# Fitting a nanobody along the strand of a YhcH/YjgK/YiaL protein

An arginine sits near the C-terminus of our target, a YhcH/YjgK/YiaL family protein from Bacteroidota, on a strand rich in isoleucine. We follow a nanobody at this site as a script edits it. All structures and shifts in binding here are computed predictions, and none has been checked by experiment.

The target sequence, possibly a single domain: MVTQNPTKNYDSTEWESHKKYIDLQYVISGEEKIAVHPITKLKITKPYDASKDIVNYSGEGNIYTNVPETFFLFFPSDGHRPNITTGGNKADKKIIIKIRYAN

The starting nanobody: QVQLQESGGGLVQAGGSLRLSCAASGRTSSINAMGWFRQAPGKEREFVATVILIVGLTVYADFVKGRFTLSRDNAKNMVYLQMNSLKPEDTAVYYCGAWPGDIIPLGPDGVDYWGQGTQVTVSS

Backbone model:
């Protein structure tokens, strides 16, 4: 999936994880920050939605910058909070690919 | 629309090697992953290997890890499956598949485009 969205202030973003899939996020252009933390150290705020393969959380984690021609892989144990602005209302364009994790 | 054409199949003795090729044509920029499946007589089509084209990440079925190597040439819209240490159990029709979607299920049900298949026969 190719997305092209404005990045958001940290407080307007959400922690998430997936149970069925590895989440690959590759930035084509622009940049965004991503927070990462093990899900065992985050507090669930929305329980698992099997139709969307998503859990949502609250908490804190380490923040990294995802720049063009780089990517992140998030396994089911990796909580991630993407789409955080590096400044202002800048947008970025990225590819999101879900890869089946073993059942 | 995407068309896939396999080549490189044939007859080989156990322990031998073959290199399969898959050429993609048409709207190839919409493809996120390409890979290989196989189907032996009387069996379901099963996953062998896939590559995520933009980053080169490869995924292998457990049975073929270490014996097969998947590689890509994005400029030529080609993927290659180098098959070493072949066993009679590897005898099957090998199909190239492609995924334009953002979900890579590692099973045949999620593949949008198939080639015609190429026969690999490994004699004992």
């Amino acid at each position: 999936m190719v997305t092209q969205n404005p990045t958001k202030n940290y407080d307007s973003t959400e922690w998430e994880s997936h149970k069925k899939y590895i989440d690959l996020q590759y930035v084509i252009s622009g940049e965004e920050k991503i927070a990462v933390h093990p899900i065992t150290k985050l507090k669930i705020t929305k329980p698992y939605d099997a139709s969307k393969d998503i859990v949502n959380y609250s908490g804190e984690g380490n923040i990294y910058t995802n720049v063009p021609e780089t990517f992140f892989l998030f396994f089911p144990s990796d909580g991630h909070r993407p789409n955080i602005t590096t400044g202002g209302n800048k947008a970025d364009k990225k590819i999101i690919i879900k890869i089946r994790y073993a059942n | 629309q995407v068309q896939l054409q396999e080549s490189g199949g044939g007859l080989v003795q156990a322990g031998g090697s073959l290199r399969l090729s898959c050429a993609a044509s048409g709207r190839t920029s919409s493809i996120n992953a390409m890979g290989w499946f196989r189907q032996a007589p009387g069996k379901e089509r099963e996953f062998v290997a896939t590559v995520i084209l933009i980053v080169g990440l490869t995924v292998y079925a457990d049975f073929v890890k270490g014996r097969f190597t998947l590689s890509r040439d994005n400029a030529k819209n080609m993927v290659y499956l180098q098959m070493n240490s072949l066993k009679p159990e590897d005898t099957a029709v090998y199909y190239c598949g492609a995924w334009p979607g953002d979900i890579i299920p590692l099973g045949p049900d999620g593949v949008d485009y198939w080639g015609q298949g190429t026969q690999v026969t490994v004699s004992s």

Numbering runs sequentially along each chain, without an antibody scheme. Edited residues always belong to the binder, and the residues they touch belong to the target.

Initially, the binder's CDR3 loop pairs its backbone with the target's Lys98 and Arg100, while CDR2 covers Tyr26, Phe71, Leu73 and Ile99.

## Along the target's C-terminal strand

What does N32Y/D102S/P105D do? Asn32 grazes Ile97, Asp102 rests on Met1 and pairs with Lys98, and Pro105 brushes Arg100. The modelled interface improves greatly, making this the best design so far. Tyr32 and Ser102 pack on Ile97, Ser102 hydrogen-bonds to Met1's backbone, and Asp105 forms a salt bridge with Arg100. Nonpolar cover and charge pairing probably both help.

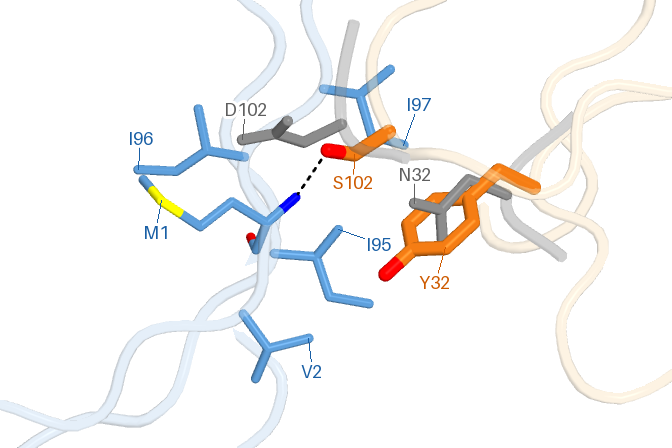
D102S and N32Y near the target's Met1 and Ile97, with old side chains gray, new ones orange and target residues blue. The close-ups each come from a single predicted structure, whose polar contacts are dashed; some don't hold up in repeat predictions, and the text doesn't count them.

How does Y32L/L57I/S102I/D105R fare, replacing those three residues and Leu57, which lies on Leu73? It is predicted to be deleterious. The nanobody shifts pose, with Leu32 and Ile102 against Leu73 and Phe75, and Arg105 on Thr70. Repulsion from Arg100 may encourage the move.

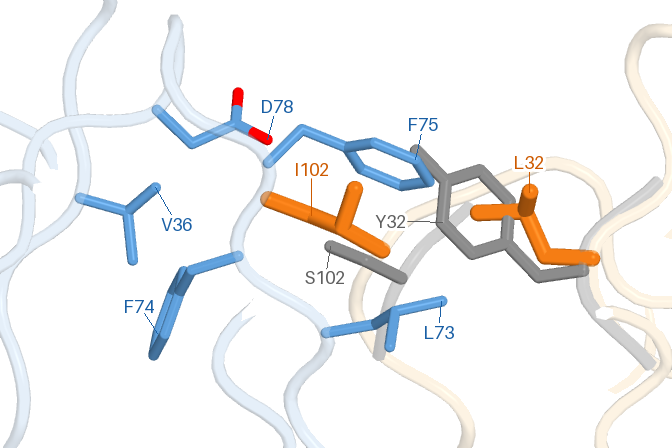
S102I and Y32L near the target's Leu73 and Phe75, with the old binder superposed on the new pose.

And Y32F/I104W/L106I? Tyr32 covers Ile97, while Ile104 and Leu106 both touch Ile99 and bond to the strand's backbone. The modelled interface deteriorates sharply, and no reliable pose emerges. Tryptophan may be too bulky where the backbones meet.

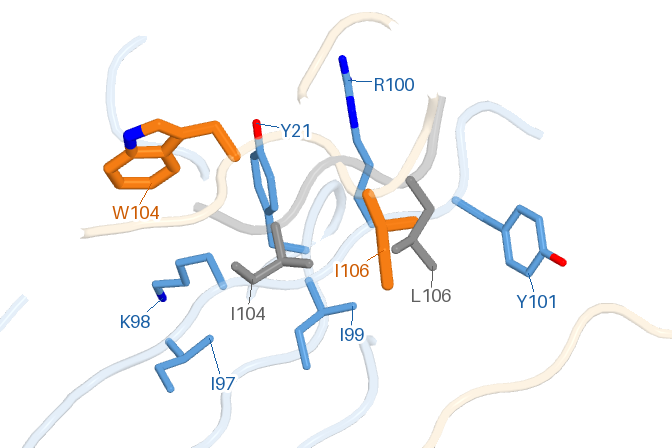
I104W and L106I by the target's Ile99 and Arg100, overlaid on the earlier pose.

What about L57S/I103F/D105N/L106V, at the contacts with Leu73, Tyr21, Arg100 and Ile99 respectively? This step is predicted to be strongly deleterious, leaving the placement uncertain. Asparagine cannot form a salt bridge, and serine and valine offer less nonpolar surface, so several losses may add up.

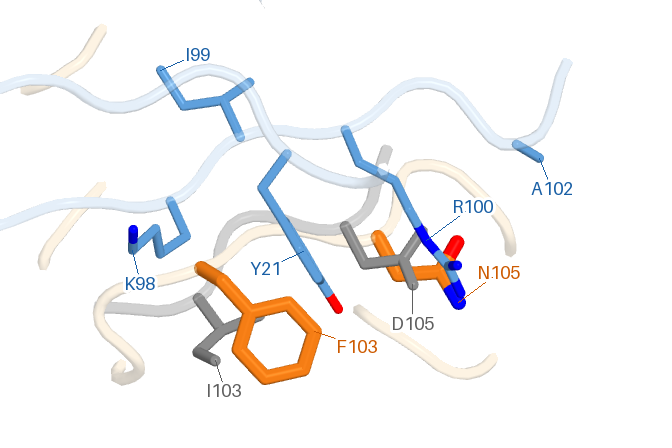
I103F and D105N by the target's Tyr21 and Arg100, overlaid on the earlier pose.

Does Y32F/I103L/I104V change the packing on Ile97, Tyr21 and Ile99? The modelled interface deteriorates. Yet those contacts survive, Phe32 adds Ile95 and Leu103 adds Lys98, so the contacts do not explain the decline.

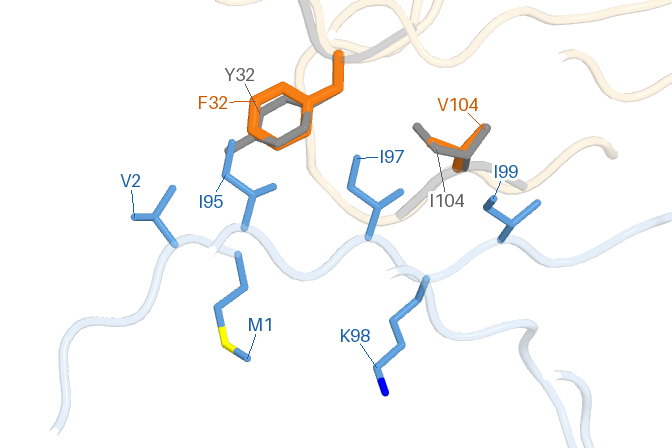
I104V and Y32F near the target's Ile95, Ile97 and Ile99.

## Around Arg100 and the neighbouring nonpolar surface

What follows from L53W/L106Y/G107E? Leu53 and Gly107 have no lasting contacts, while Leu106 lies on Ile99, Arg100 and Tyr101. The step is predicted to be beneficial and becomes the best design so far. Tyr106 packs on Arg100 and bonds to its backbone, Glu107 adds a second salt bridge to it, and Trp53 makes no stable contact. Surrounding the arginine plausibly outweighs the packing lost at Ile99 and Tyr101.

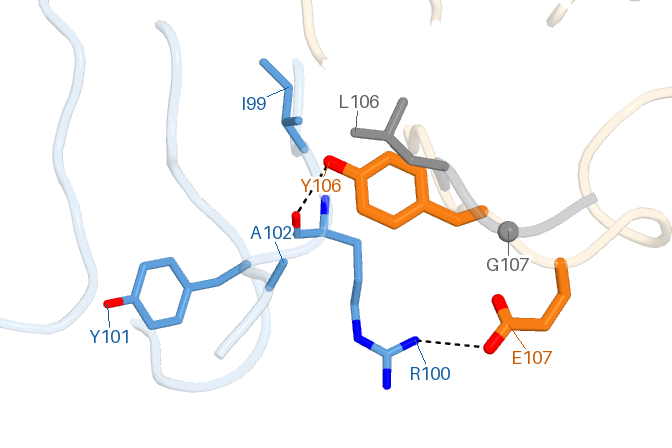
L106Y and G107E beside the target's Ile99, Arg100 and Tyr101.

Where does Y32A/I52V/I104V/Y106W lead? The first three residues cover Ile97 and Ile99 between them, and Tyr106 holds Arg100. The modelled interface deteriorates markedly. Both valines keep their partners, but Ala32 loses Ile97, Trp106 lacks the backbone bond, and Glu107's salt bridge disappears. Thinner packing and a looser hold on the arginine are likely causes.

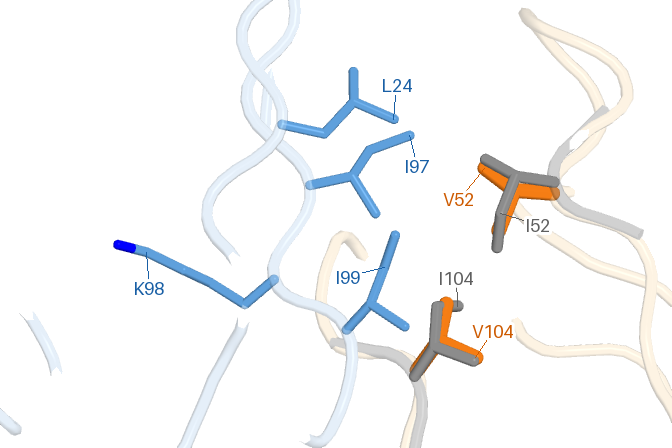
I104V and I52V near the target's Ile97 and Ile99.

What happens with S102G/D105R/Y106L/E107T? Ser102 bonds to Met1 and Lys98, the other three engage Arg100, and Asp105 by now also bonds to Tyr21. The prediction is strongly deleterious, with no dependable binding arrangement. Removing both acids and placing a positive charge by Arg100 is the likeliest reason.

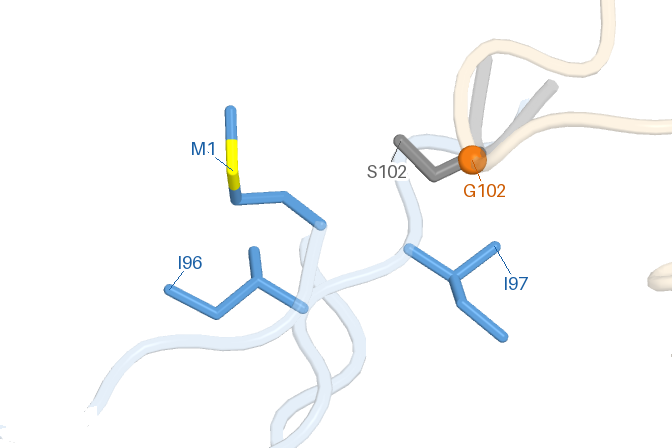
S102G by the target's Met1 and Ile97, overlaid on the earlier pose.

How about I103V/D105F/E107P, where Ile103 rests on Tyr21 and both acids pair with Arg100? The modelled interface deteriorates severely, and the pose becomes uncertain. Neither replacement for the acids can balance the arginine's charge, and proline may also restrict the loop.

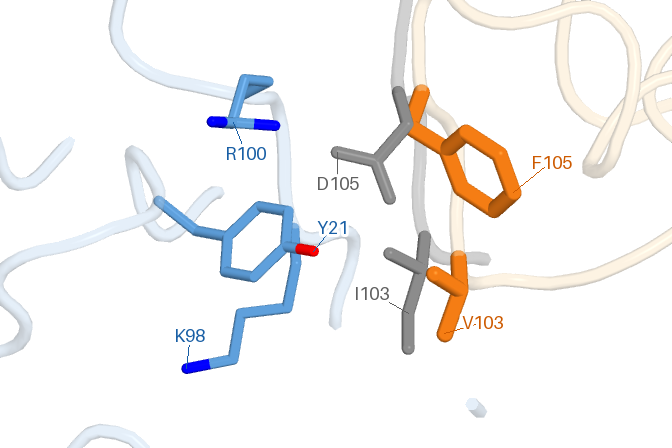
D105F and I103V by the target's Tyr21 and Arg100, overlaid on the earlier pose.

What does I54Q/I103G/Y106F bring? Ile54 covers Tyr26 and Ile95, Ile103 touches Tyr21, and Tyr106 bonds to Arg100's backbone. A strongly deleterious effect is predicted, without a trustworthy pose. Polar glutamine probably suits its nonpolar patch poorly, while the other edits remove a side chain and a hydroxyl.

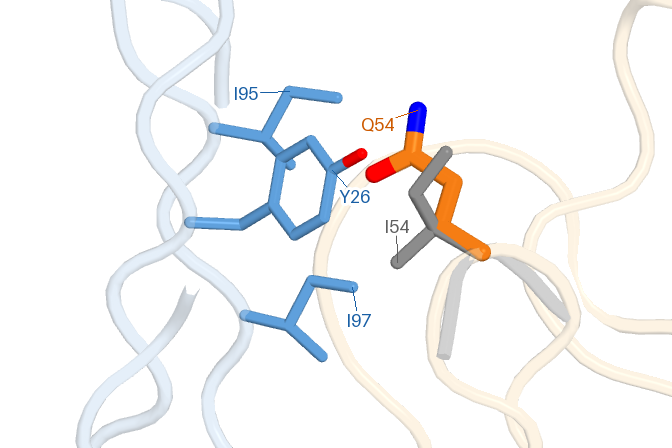
I54Q by the target's Tyr26 and Ile95, overlaid on the earlier pose.

## From the target's N-terminus to Tyr21

What comes of Y32W/S102V/E107Q, which alters the contacts with Ile97, Met1 and Arg100? The modelled interface deteriorates considerably. Trp32 trades Ile97 for Val2 and Ile95, Val102 packs on Met1 and Ile97 without the bond to Met1, and Gln107 loses contact. The new packing apparently cannot repay the polar losses.

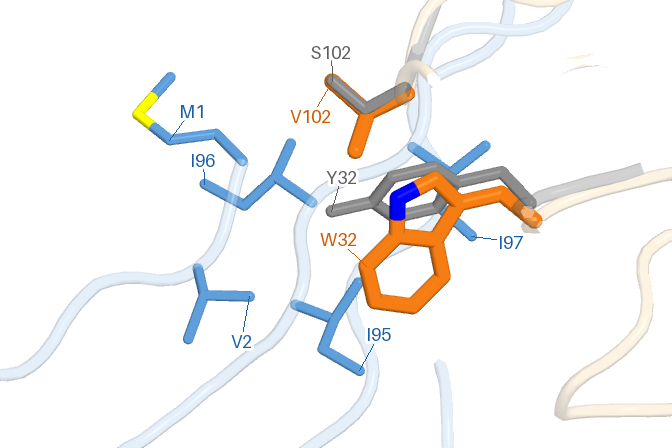
S102V and Y32W near the target's Met1, Val2, Ile95 and Ile97.

And S102G/D105I/Y106D, replacing the hydrogen-bond partners of Met1, Tyr21 and Arg100? It is predicted to be highly deleterious, and no convincing complex forms. An acid at 106 seemingly cannot make up for the lost serine, aspartate and aromatic ring.

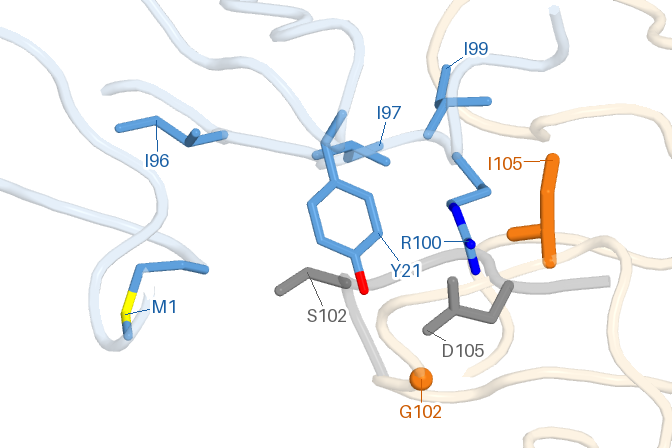
D105I and S102G by the target's Met1, Tyr21 and Arg100, overlaid on the earlier pose.

How does I54Q/S102K/I104L/Y106A play out? These residues meet Tyr26, Met1, Ile99 and Arg100 respectively. The modelled interface deteriorates steeply, leaving the pose unresolved. Lysine may crowd the space by Met1, and alanine offers Arg100 little surface.

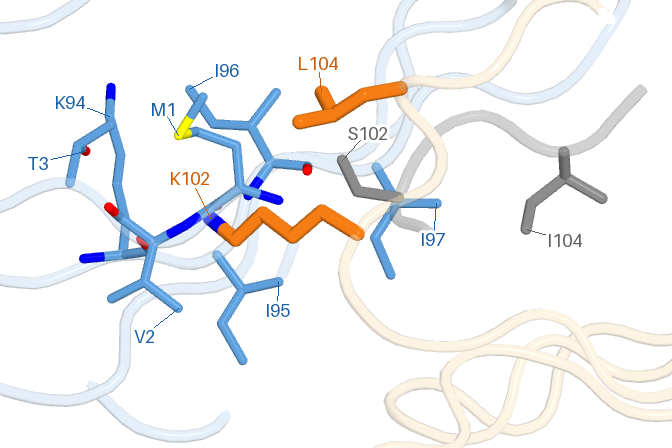
I104L and S102K by the target's Met1 and Ile97, overlaid on the earlier pose.

What about T58P/P100T/I103Y/G110E? Of these binder residues, only Ile103 steadily touches the target, at Tyr21. The edits are predicted to be beneficial, and this becomes the best design so far. Tyr103 packs on both Tyr21 and Lys98, and Ser102 gains packing on Met1. The broad ring may help, though the other three edits could act through loop shape without touching the target.

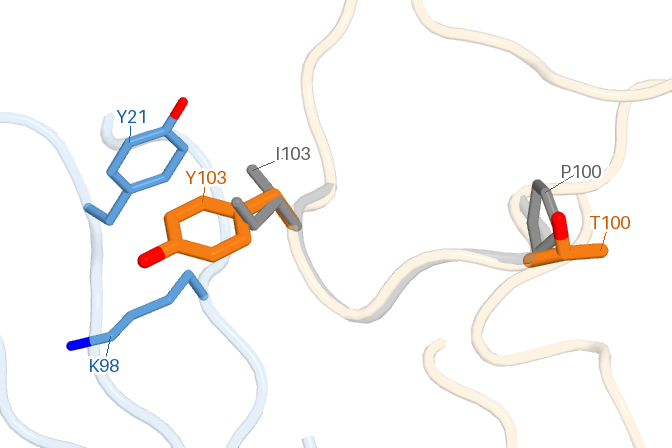
I103Y and P100T with the target's Tyr21 and Lys98.

What is the effect of Y32I/S102I/I104W/D105V, at the contacts with Ile97, Met1, Ile99 and Arg100? The modelled interface deteriorates drastically, with no reliable placement. The added nonpolar bulk may obstruct backbone pairing, and valine cannot supply Asp105's polar bonds.

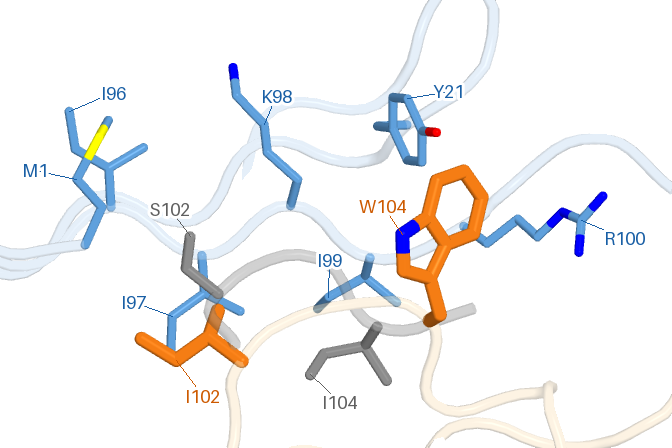
S102I and I104W by the target's Met1, Lys98 and Ile99, overlaid on the earlier pose.

Where does I52F/V59M/Y103V take the design? Ile52 spans Ile97 and Ile99, Val59 skims Ile99, and Tyr103 lies on Tyr21 and Lys98. The predicted effect is strongly deleterious. Phe52 and Met59 pack on Ile99 and Val103 keeps both partners, but position 52 loses Ile97 and Asp105 loses Tyr21. Those losses may account for the decline.

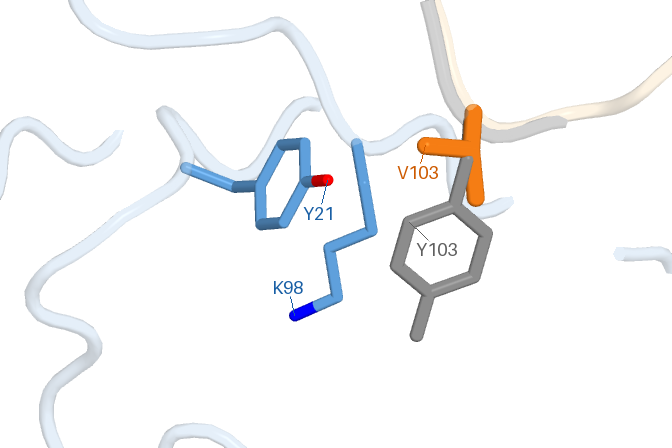
Y103V beside the target's Tyr21 and Lys98.

What does S102N/I104A/D105K do, given that Ser102 and Ile104 pair with the strand and Asp105 bridges to Arg100? The modelled interface deteriorates heavily, and the pose is uncertain. Alanine would leave Ile99 less covered, and lysine probably repels Arg100.

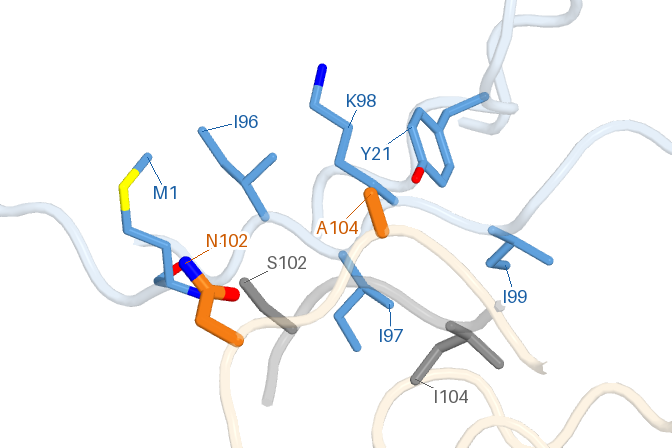
S102N and I104A by the target's Met1, Lys98 and Ile99, overlaid on the earlier pose.

## What this target wants

The best design overall combines N32Y/D102S/P105D, L53W/L106Y/G107E and T58P/P100T/I103Y/G110E. Its interface is confidently modelled and predicted to be far better than the starting one.

Its sequence: QVQLQESGGGLVQAGGSLRLSCAASGRTSSIYAMGWFRQAPGKEREFVATVIWIVGLPVYADFVKGRFTLSRDNAKNMVYLQMNSLKPEDTAVYYCGAWTGSYIDYEPDEVDYWGQGTQVTVSS

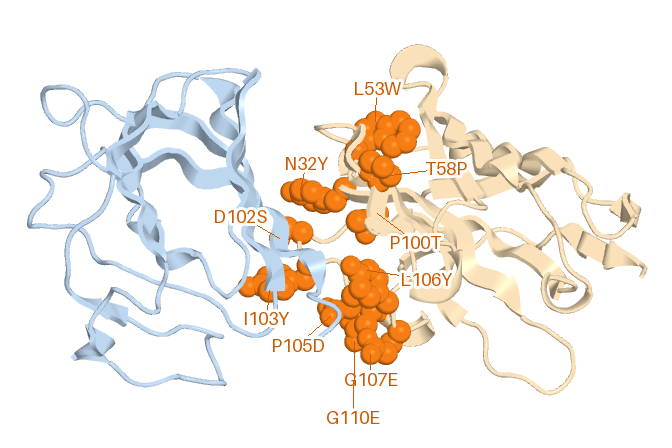
The final complex, with the target pale blue, the binder pale orange and side chains that differ from the start as orange spheres.

The predictions favor a CDR3 whose backbone pairs with the target's Lys98 and Arg100. In the binder, that goes with a small hydroxyl side chain at 102 for Met1, tyrosine at 103 against Tyr21 and Lys98, and isoleucine at 104 over Ile99. The target's Arg100 is best served by acids at 105 and 107 with tyrosine between them. The binder's Tyr32 covers Ile97, and aliphatic residues at 52, 54, 55 and 57 cover the adjoining nonpolar surface.

The predictions disfavor positive or nonpolar residues in place of the acids, larger side chains at 102, tryptophan or smaller residues at 104, and polar residues at 54 or 57. Every step combines several edits, so these preferences are inferred from patterns and none is established for a single position.